Binder replacements at the CinA C-terminal domain

The target is a CinA C-terminal domain-containing protein from the Terrabacteria group.

Target sequence: MADDPLADRSELAGLADLAARLGQRCVALGLHIATVESCTGGLVGHLVTEVPGSSAYFVGGFVTYSDELKRETVGVPHDVLAAHGAVSAQVAMAMATGGRARTGADLAVSVTGIAGPAGGSPSKPVGLTYVAVADALGVAVRRHLWTGDRSENKRQSAAAALELLLERVDAAAASVAGPG

Starting minibinder: MSDDDKEKEEKLRKLIAEYQEKIKAAGIDDPDILDAVAFAAKFAFKNSKDIDNLSIRYKKFVGKNTEELIISFR

The predicted pose of the binder on its target:
Amino acid sequence: MADDPLADRSELAGLADLAARLGQRCVALGLHIATVESCTGGLVGHLVTEVPGSSAYFVGGFVTYSDELKRETVGVPHDVLAAHGAVSAQVAMAMATGGRARTGADLAVSVTGIAGPAGGSPSKPVGLTYVAVADALGVAVRRHLWTGDRSENKRQSAAAALELLLERVDAAAASVAGPG
Amino acid sequence: MSDDDKEKEEKLRKLIAEYQEKIKAAGIDDPDILDAVAFAAKFAFKNSKDIDNLSIRYKKFVGKNTEELIISFR
Repeated sequence: MADDPLADRSELAGLADLAARLGQRCVALGLHIATVESCTGGLVGHLVTEVPGSSAYFVGGFVTYSDELKRETVGVPHDVLAAHGAVSAQVAMAMATGGRARTGADLAVSVTGIAGPAGGSPSKPVGLTYVAVADALGVAVRRHLWTGDRSENKRQSAAAALELLLERVDAAAASVAGPG
Repeated sequence: MSDDDKEKEEKLRKLIAEYQEKIKAAGIDDPDILDAVAFAAKFAFKNSKDIDNLSIRYKKFVGKNTEELIISFR
């Protein structure tokens, strides 16, 4: 099975477009963002920083690949990790919340999942991914089950992170505009 | 723990049960989702102590194997 090089370029262009749109909205609204990545390995941060001028709204992020780093850098509670495992809604929410608190960003996105090809189980199959965004309005978390290879699953997870961030930025804008 | 804190914690426990029952009544009895609801509510309480403005919403995106839980507070 050979990957289509043109499909890879199209996927990257789509990711770049998402990152650019996110940046435009952040600048327009004066919002700052941060990332807390695990399975994506820094890909979300890379996509954000590919946008010229991203230092105006991107404070930075963490790659919390180990459970220990999730605990130590962004404060994911030990009992939450023990009870639910790293790939869970609870850990994703704790990562995003902790990242927001640690960086002072207005929004923080987290990604934790099983990109494959190994690491899955019957209850947590390869492709299982949680993405969360913490912001002033609260926290949103999404559970995804990707069906690609390792690289495709990582790209889909980064896309989902950028999409959820963009949606939460737009929700913040709607809250300020309000009916009155 | 103050009496005020005990009262807020009891209110939180009742609110969690209420949201979990609403989700179960909608036909959703996934224990991971129910536990995530409890976690999210406790997070909101820890950060704001104002649970009167807590809102929890669950959505399943048909055909995409994607589920969303949104927790809001003010």

All structures and effects on binding here are computed by a model, not measured.

1. Do p.Phe61Ile, p.Ile70Ala and p.Ile71Gln damage the binder's interface with the target? Yes, predicted binding suffers greatly, and the starting design remains the running best. There, binder Phe61 rests against target Arg142, Ile70 grazes the surface, and Ile71 lies against target Val139, hydrogen-bonding to it backbone to backbone. The new design cannot be placed reliably, so lost hydrophobic contact along the binder's strands is only a possible cause.

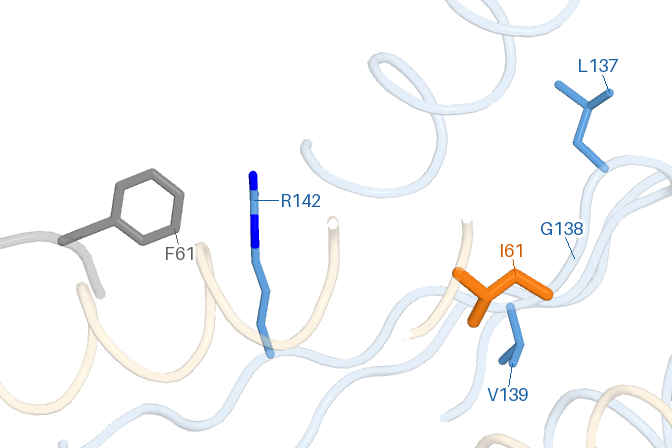
The p.Phe61Ile site on the earlier pose, near target Val139 and Arg142, with the old side chain gray, the new one orange and target residues blue. Each close-up shows one of several predicted models, with close polar atoms joined by dashes; the text counts only contacts that most of the models share.

2. Do p.Phe39Lys, p.Phe61Arg, p.Leu69Phe and p.Ile71Val favour binding or disfavour it? They strongly disfavour it in the prediction and are dropped. Phe39, on the binder's second helix, covers target Val80, Gln90 and Met93, while binder Leu69 pairs with target Val141. No dependable pose emerges afterwards. Lysine may suit that largely nonpolar patch poorly, and Arg61 may repel target Arg142, but neither is tested alone.

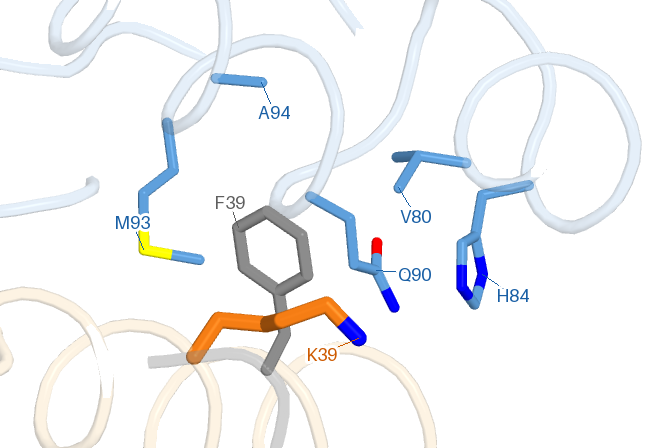
The p.Phe39Lys site with target Val80, Gln90 and Met93.

3. Should p.Phe39Ala, p.Asn65Gly and p.Glu67Asp go into the affinity-maturation round? No; they seem to undermine predicted binding. Alanine removes the ring at binder position 39, glycine loosens a strand near target Leu145, and aspartate shortens the acid that forms a salt bridge with target Arg143. Any could matter, since the resulting pose is too uncertain to read.

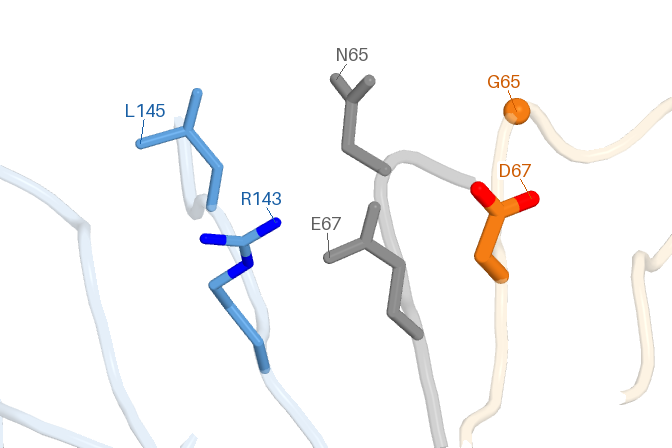
The p.Glu67Asp and p.Asn65Gly sites on the earlier pose, with target Arg143 and Leu145.

4. Do p.Phe39Trp, p.Ala40Gly and p.Glu68Asp damage the interface? No, they benefit predicted binding, and this design becomes the running best. Binder Trp39 keeps contact with target Val80 and Gln90, while binder Phe43 now reaches Met93. Glycine next door may make room for the larger ring. Binder Asp68 retains the salt bridge to target Arg142 without sitting close to target Glu167, which plausibly eases repulsion. The gain comes despite binder Thr66 losing its hydrogen bond to target His144.

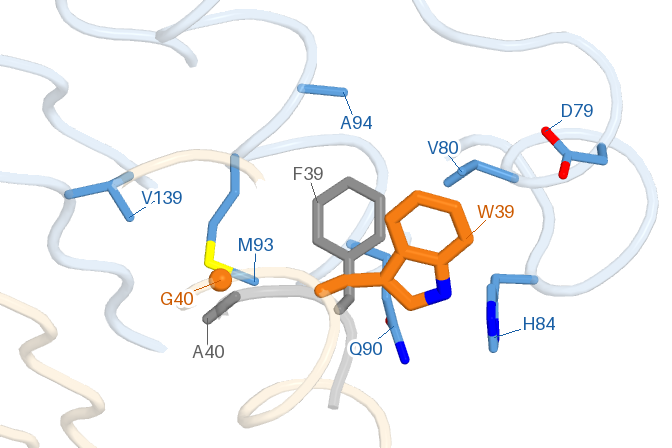
The p.Phe39Trp and p.Ala40Gly sites with target Val80, Gln90, Met93 and Val139.

5. Do p.Thr66Glu, p.Leu69Arg and p.Ile71Leu favour binding or disfavour it? They disfavour modelled binding heavily, and design 4 stands. All lie on the binder's second strand, where Thr66 meets target His144, and Leu69 and Ile71 pair with target Val141 and Val139. Arginine brings charge to a nonpolar contact, which may hurt, though no trustworthy pose is available to show it.

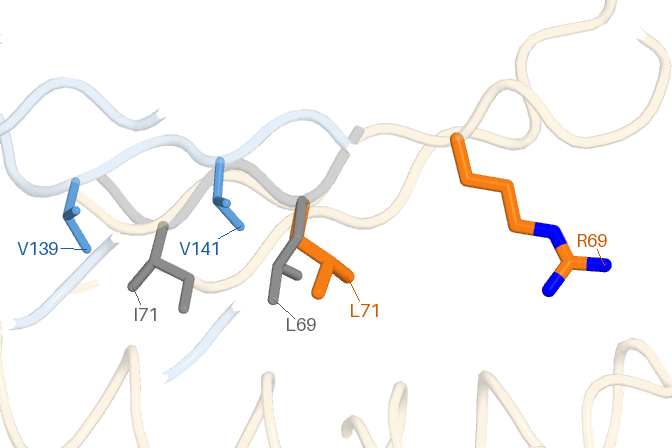
The p.Leu69Arg and p.Ile71Leu sites on the earlier pose, with target Val139 and Val141.

6. Should p.Ile28Ala, p.Lys49Tyr and p.Ile71Val go forward? Yes; they seem to boost predicted binding, giving a new running best. Binder loop positions 28 and 49 make no lasting target contact before or after. Val71, β-branched like isoleucine and well suited to a strand, preserves the backbone bond to target Val139. Elsewhere, binder Asp30 engages target Tyr130 and Arg143, while binder Trp39 and Phe43 lose some contacts. The benefit may therefore be indirect.

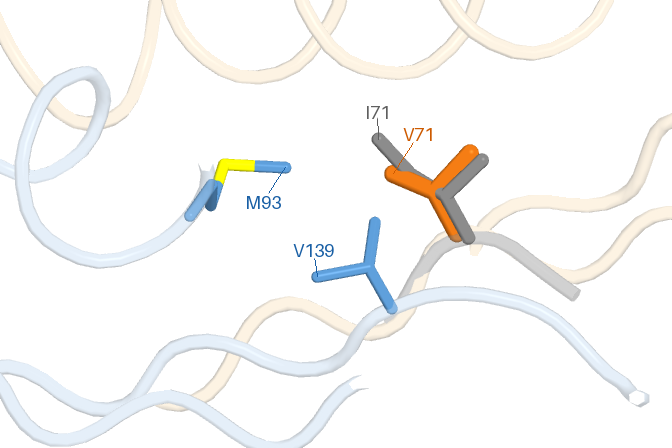
The p.Ile71Val site with target Met93 and Val139.

7. Do p.Asp30Glu, p.Ala36Ile and p.Phe73Tyr damage the interface? Yes, computed binding suffers severely, so design 6 stays ahead. Binder Glu30 keeps the salt bridge to target Arg143 but loses the hydrogen bond to Tyr130. Binder Tyr73 trades side-chain contact with target Val139 for Leu137. Binder Ile36 presses against target Ala89, and binder Asp32 loses target Ser88, Gln90 and Lys124, suggesting that added bulk pushes the helix away.

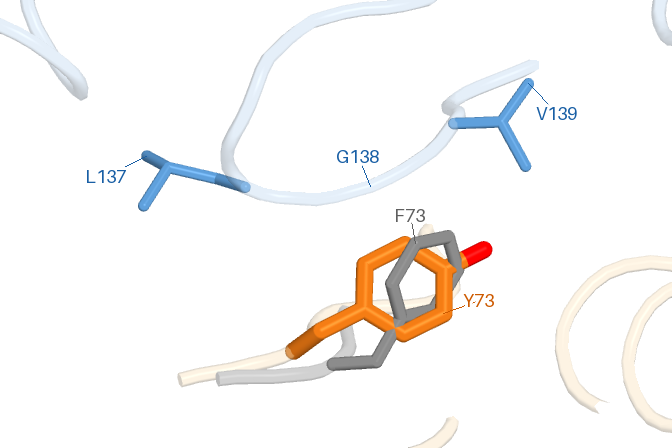
The p.Phe73Tyr site with target Leu137, Gly138 and Val139.

8. Do p.Leu69Asn, p.Val71Glu and p.Phe73Trp favour binding or disfavour it? Neither, the prediction suggests, and design 6 is kept. These binder positions had paired with target Val141, Val139 and Leu137. Now none holds a lasting contact, and the binder adopts another pose. The tie thus says little about whether the original arrangement tolerates polar side chains here.

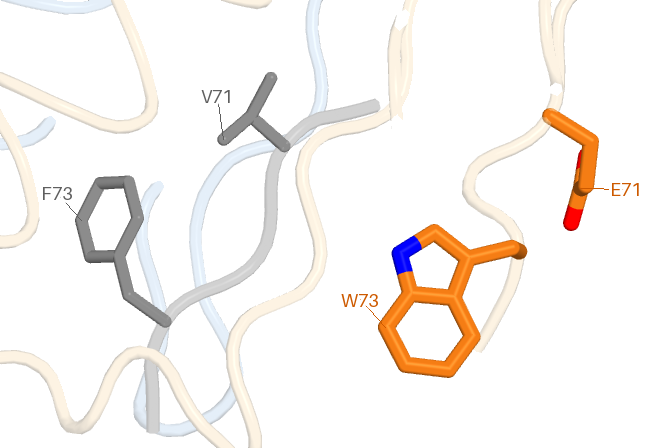
The p.Phe73Trp and p.Val71Glu sites, with the old binder laid onto the new pose and no target residue near enough to draw.

9. Should p.Ala25Glu, p.Phe43Tyr, p.Ser48Gly and p.Phe61Tyr go into affinity maturation? Yes; modelled binding improves, and this is now the running best. Binder Tyr43 rests against target Thr97 as phenylalanine did, and the other positions have no persistent contact with the target either way. The contacts do not explain the gain.

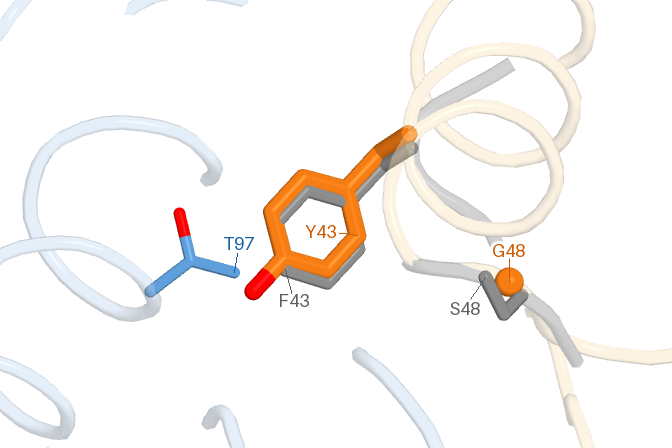
The p.Phe43Tyr and p.Ser48Gly sites with target Thr97.

10. Do p.Asp4Val, p.Lys24Ile and p.Phe73Val damage the interface? Yes, predicted binding suffers, leaving design 9 in place. Binder positions 4 and 24 stay clear of the target. Val73 keeps the backbone bond to target Leu137 and touches that residue, but no longer covers Gly138 and Val139. A flat ring may fit better over glycine, which has no side chain. Binder Glu67 also loses its salt bridge to target Arg143.

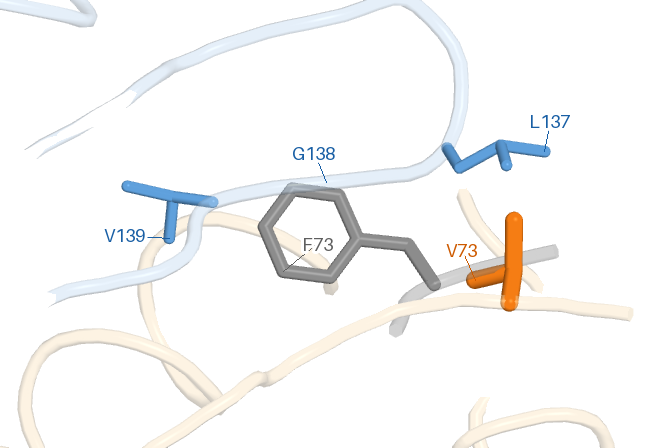
The p.Phe73Val site with target Leu137, Gly138 and Val139.

11. Do p.Asp30Val, p.Ile33Leu and p.Ile70Leu favour binding or disfavour it? Neither, by this prediction, so they are not carried forward. The binder's new leucines keep the old contacts, 33 with target Arg143 and 70 with Ala140. Binder Val30 still touches Arg143 but gives up the salt bridge and the hydrogen bond to target Tyr130. Those polar links appear dispensable, at least in this combination.

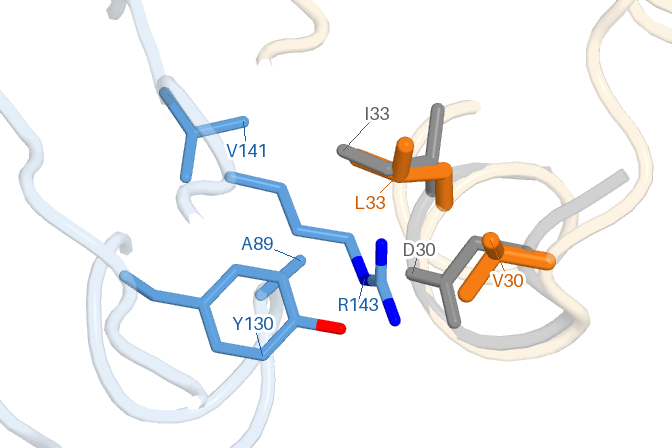
The p.Ile33Leu and p.Asp30Val sites with target Tyr130, Val141 and Arg143.

12. Should p.Leu69Met, p.Ile70Ala and p.Arg74Asn go forward? No; they seem to weaken computed binding. Binder Met69 keeps its pairing with target Val141 and also reaches Met93, Ala70 still meets target Ala140, and terminal position 74 remains marginal. Binder Glu67 again loses its salt bridge to target Arg143. That loss or the smaller side chain at 70 may outweigh the added contact.

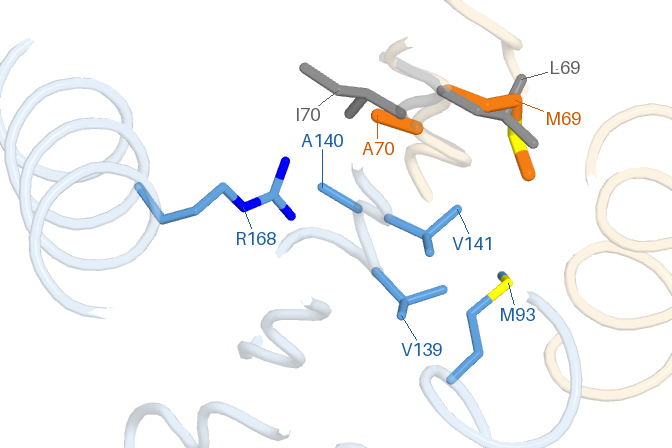
The p.Leu69Met and p.Ile70Ala sites with target Met93, Ala140 and Val141.

13. Do p.Ile33Glu, p.Ala36Phe and p.Glu67Asp damage the interface? Yes, predicted binding falls steeply, and design 9 remains the running best. Binder Glu33 gains a salt bridge to target Arg143, and Asp67 keeps one. Binder Phe36 pushes against target Ala89, Met93 and Val141. The pose shifts, separating binder Asp30 from target Tyr130, and binder Asp32 from target Ser88 and Gln90. As in design 7, crowding at 36 is a plausible cause.

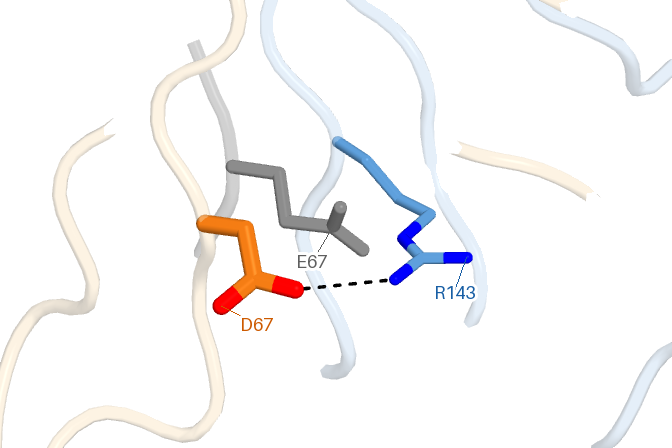
The p.Glu67Asp site with target Arg143.

14. Do p.Lys6Pro, p.Ile51Pro and p.Leu54Ile favour binding or disfavour it? They favour predicted binding, and this design takes over as the running best. They sit in the binder's first helix, a loop and the first strand, with no sustained target contact before or after. Prolines might stiffen the fold, but the contacts offer no explanation.

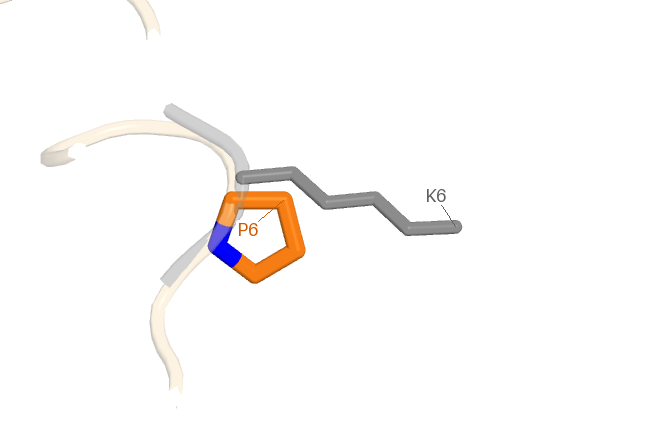
The p.Lys6Pro site, with no target residue near enough to draw.

15. Should p.Trp39Tyr, p.Gly40Tyr, p.Leu69Ile and p.Ser72Met go into affinity maturation? No; they seem to undermine modelled binding badly. Binder Trp39 spans target Gln90, Met93, Ala94 and Thr97, whereas Tyr39 meets only Val80 and Gln90. Binder Tyr40 now lies against Met93, perhaps wedging the helix outward, as binder Asp30 and Asp32 lose contacts too. Binder Ile69 keeps only its backbone bond to target Val141. New contacts from binder Met72 to target Leu137 and Arg168 do not compensate.

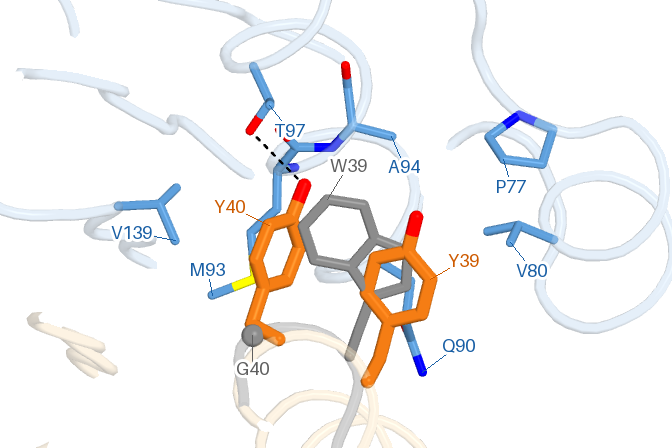
The p.Trp39Tyr and p.Gly40Tyr sites with target Val80, Gln90, Met93, Ala94 and Thr97.

16. Do p.Asp30Lys, p.Glu67Lys and p.Val71Thr damage the interface? Yes, predicted binding suffers greatly, and they are discarded. Both binder acids had formed salt bridges with target Arg143, which lysines would be expected to repel. The binder takes a different pose, with neither lysine in lasting contact and position 71 no longer paired with target Val139.

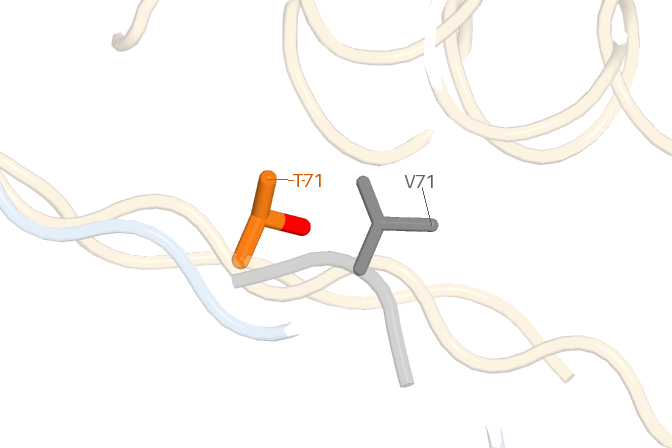
The p.Val71Thr site, with the old binder laid onto the new pose and no target residue near enough to draw.

Design 14 is the best overall, combining the replacements of designs 4, 6, 9 and 14. Its interface is confidently modelled, and its predicted binding is far better than that of the start.

Final sequence: MSDDDPEKEEKLRKLIAEYQEKIKEAGADDPDILDAVAWGAKYAFKNGYDPDNISIRYKKYVGKNTEDLIVSFR

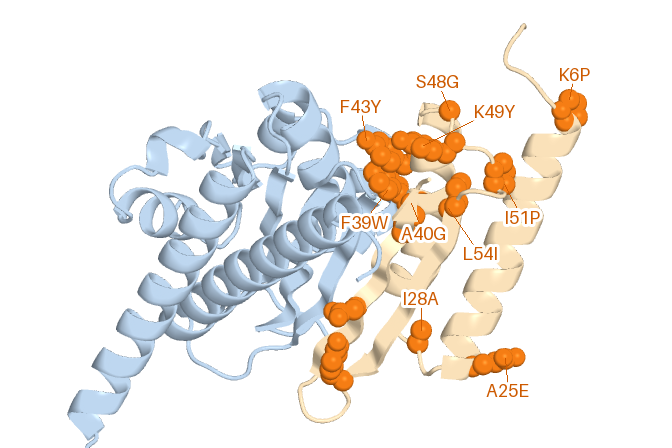
The final complex, with the target pale blue, the binder pale orange and side chains that differ from the start as orange spheres.

What does this target want from a binder? The predictions favour a strand that pairs backbone to backbone with the target's exposed edge, binder positions 65, 67, 69, 71 and 73 meeting target Leu145, Arg143, Val141, Val139 and Leu137. The preferred side chains are nonpolar from 69 to 71, with leucine at 69 and phenylalanine at 73 over target Gly138. Binder acids at 67, 68 and 32 complement target Arg143, Arg142 and Lys124, while the acid at 30 seems less essential.

On the binder's second helix, the predictions favour tryptophan at 39 across target Gln90, Met93, Ala94 and Thr97, an aromatic ring at 43, and small residues at 36 and 40. They argue against bulk at those small positions, a small or charged residue at 39, and positive charge facing the target's arginines. Because every design combines several replacements, each of these preferences is an inference.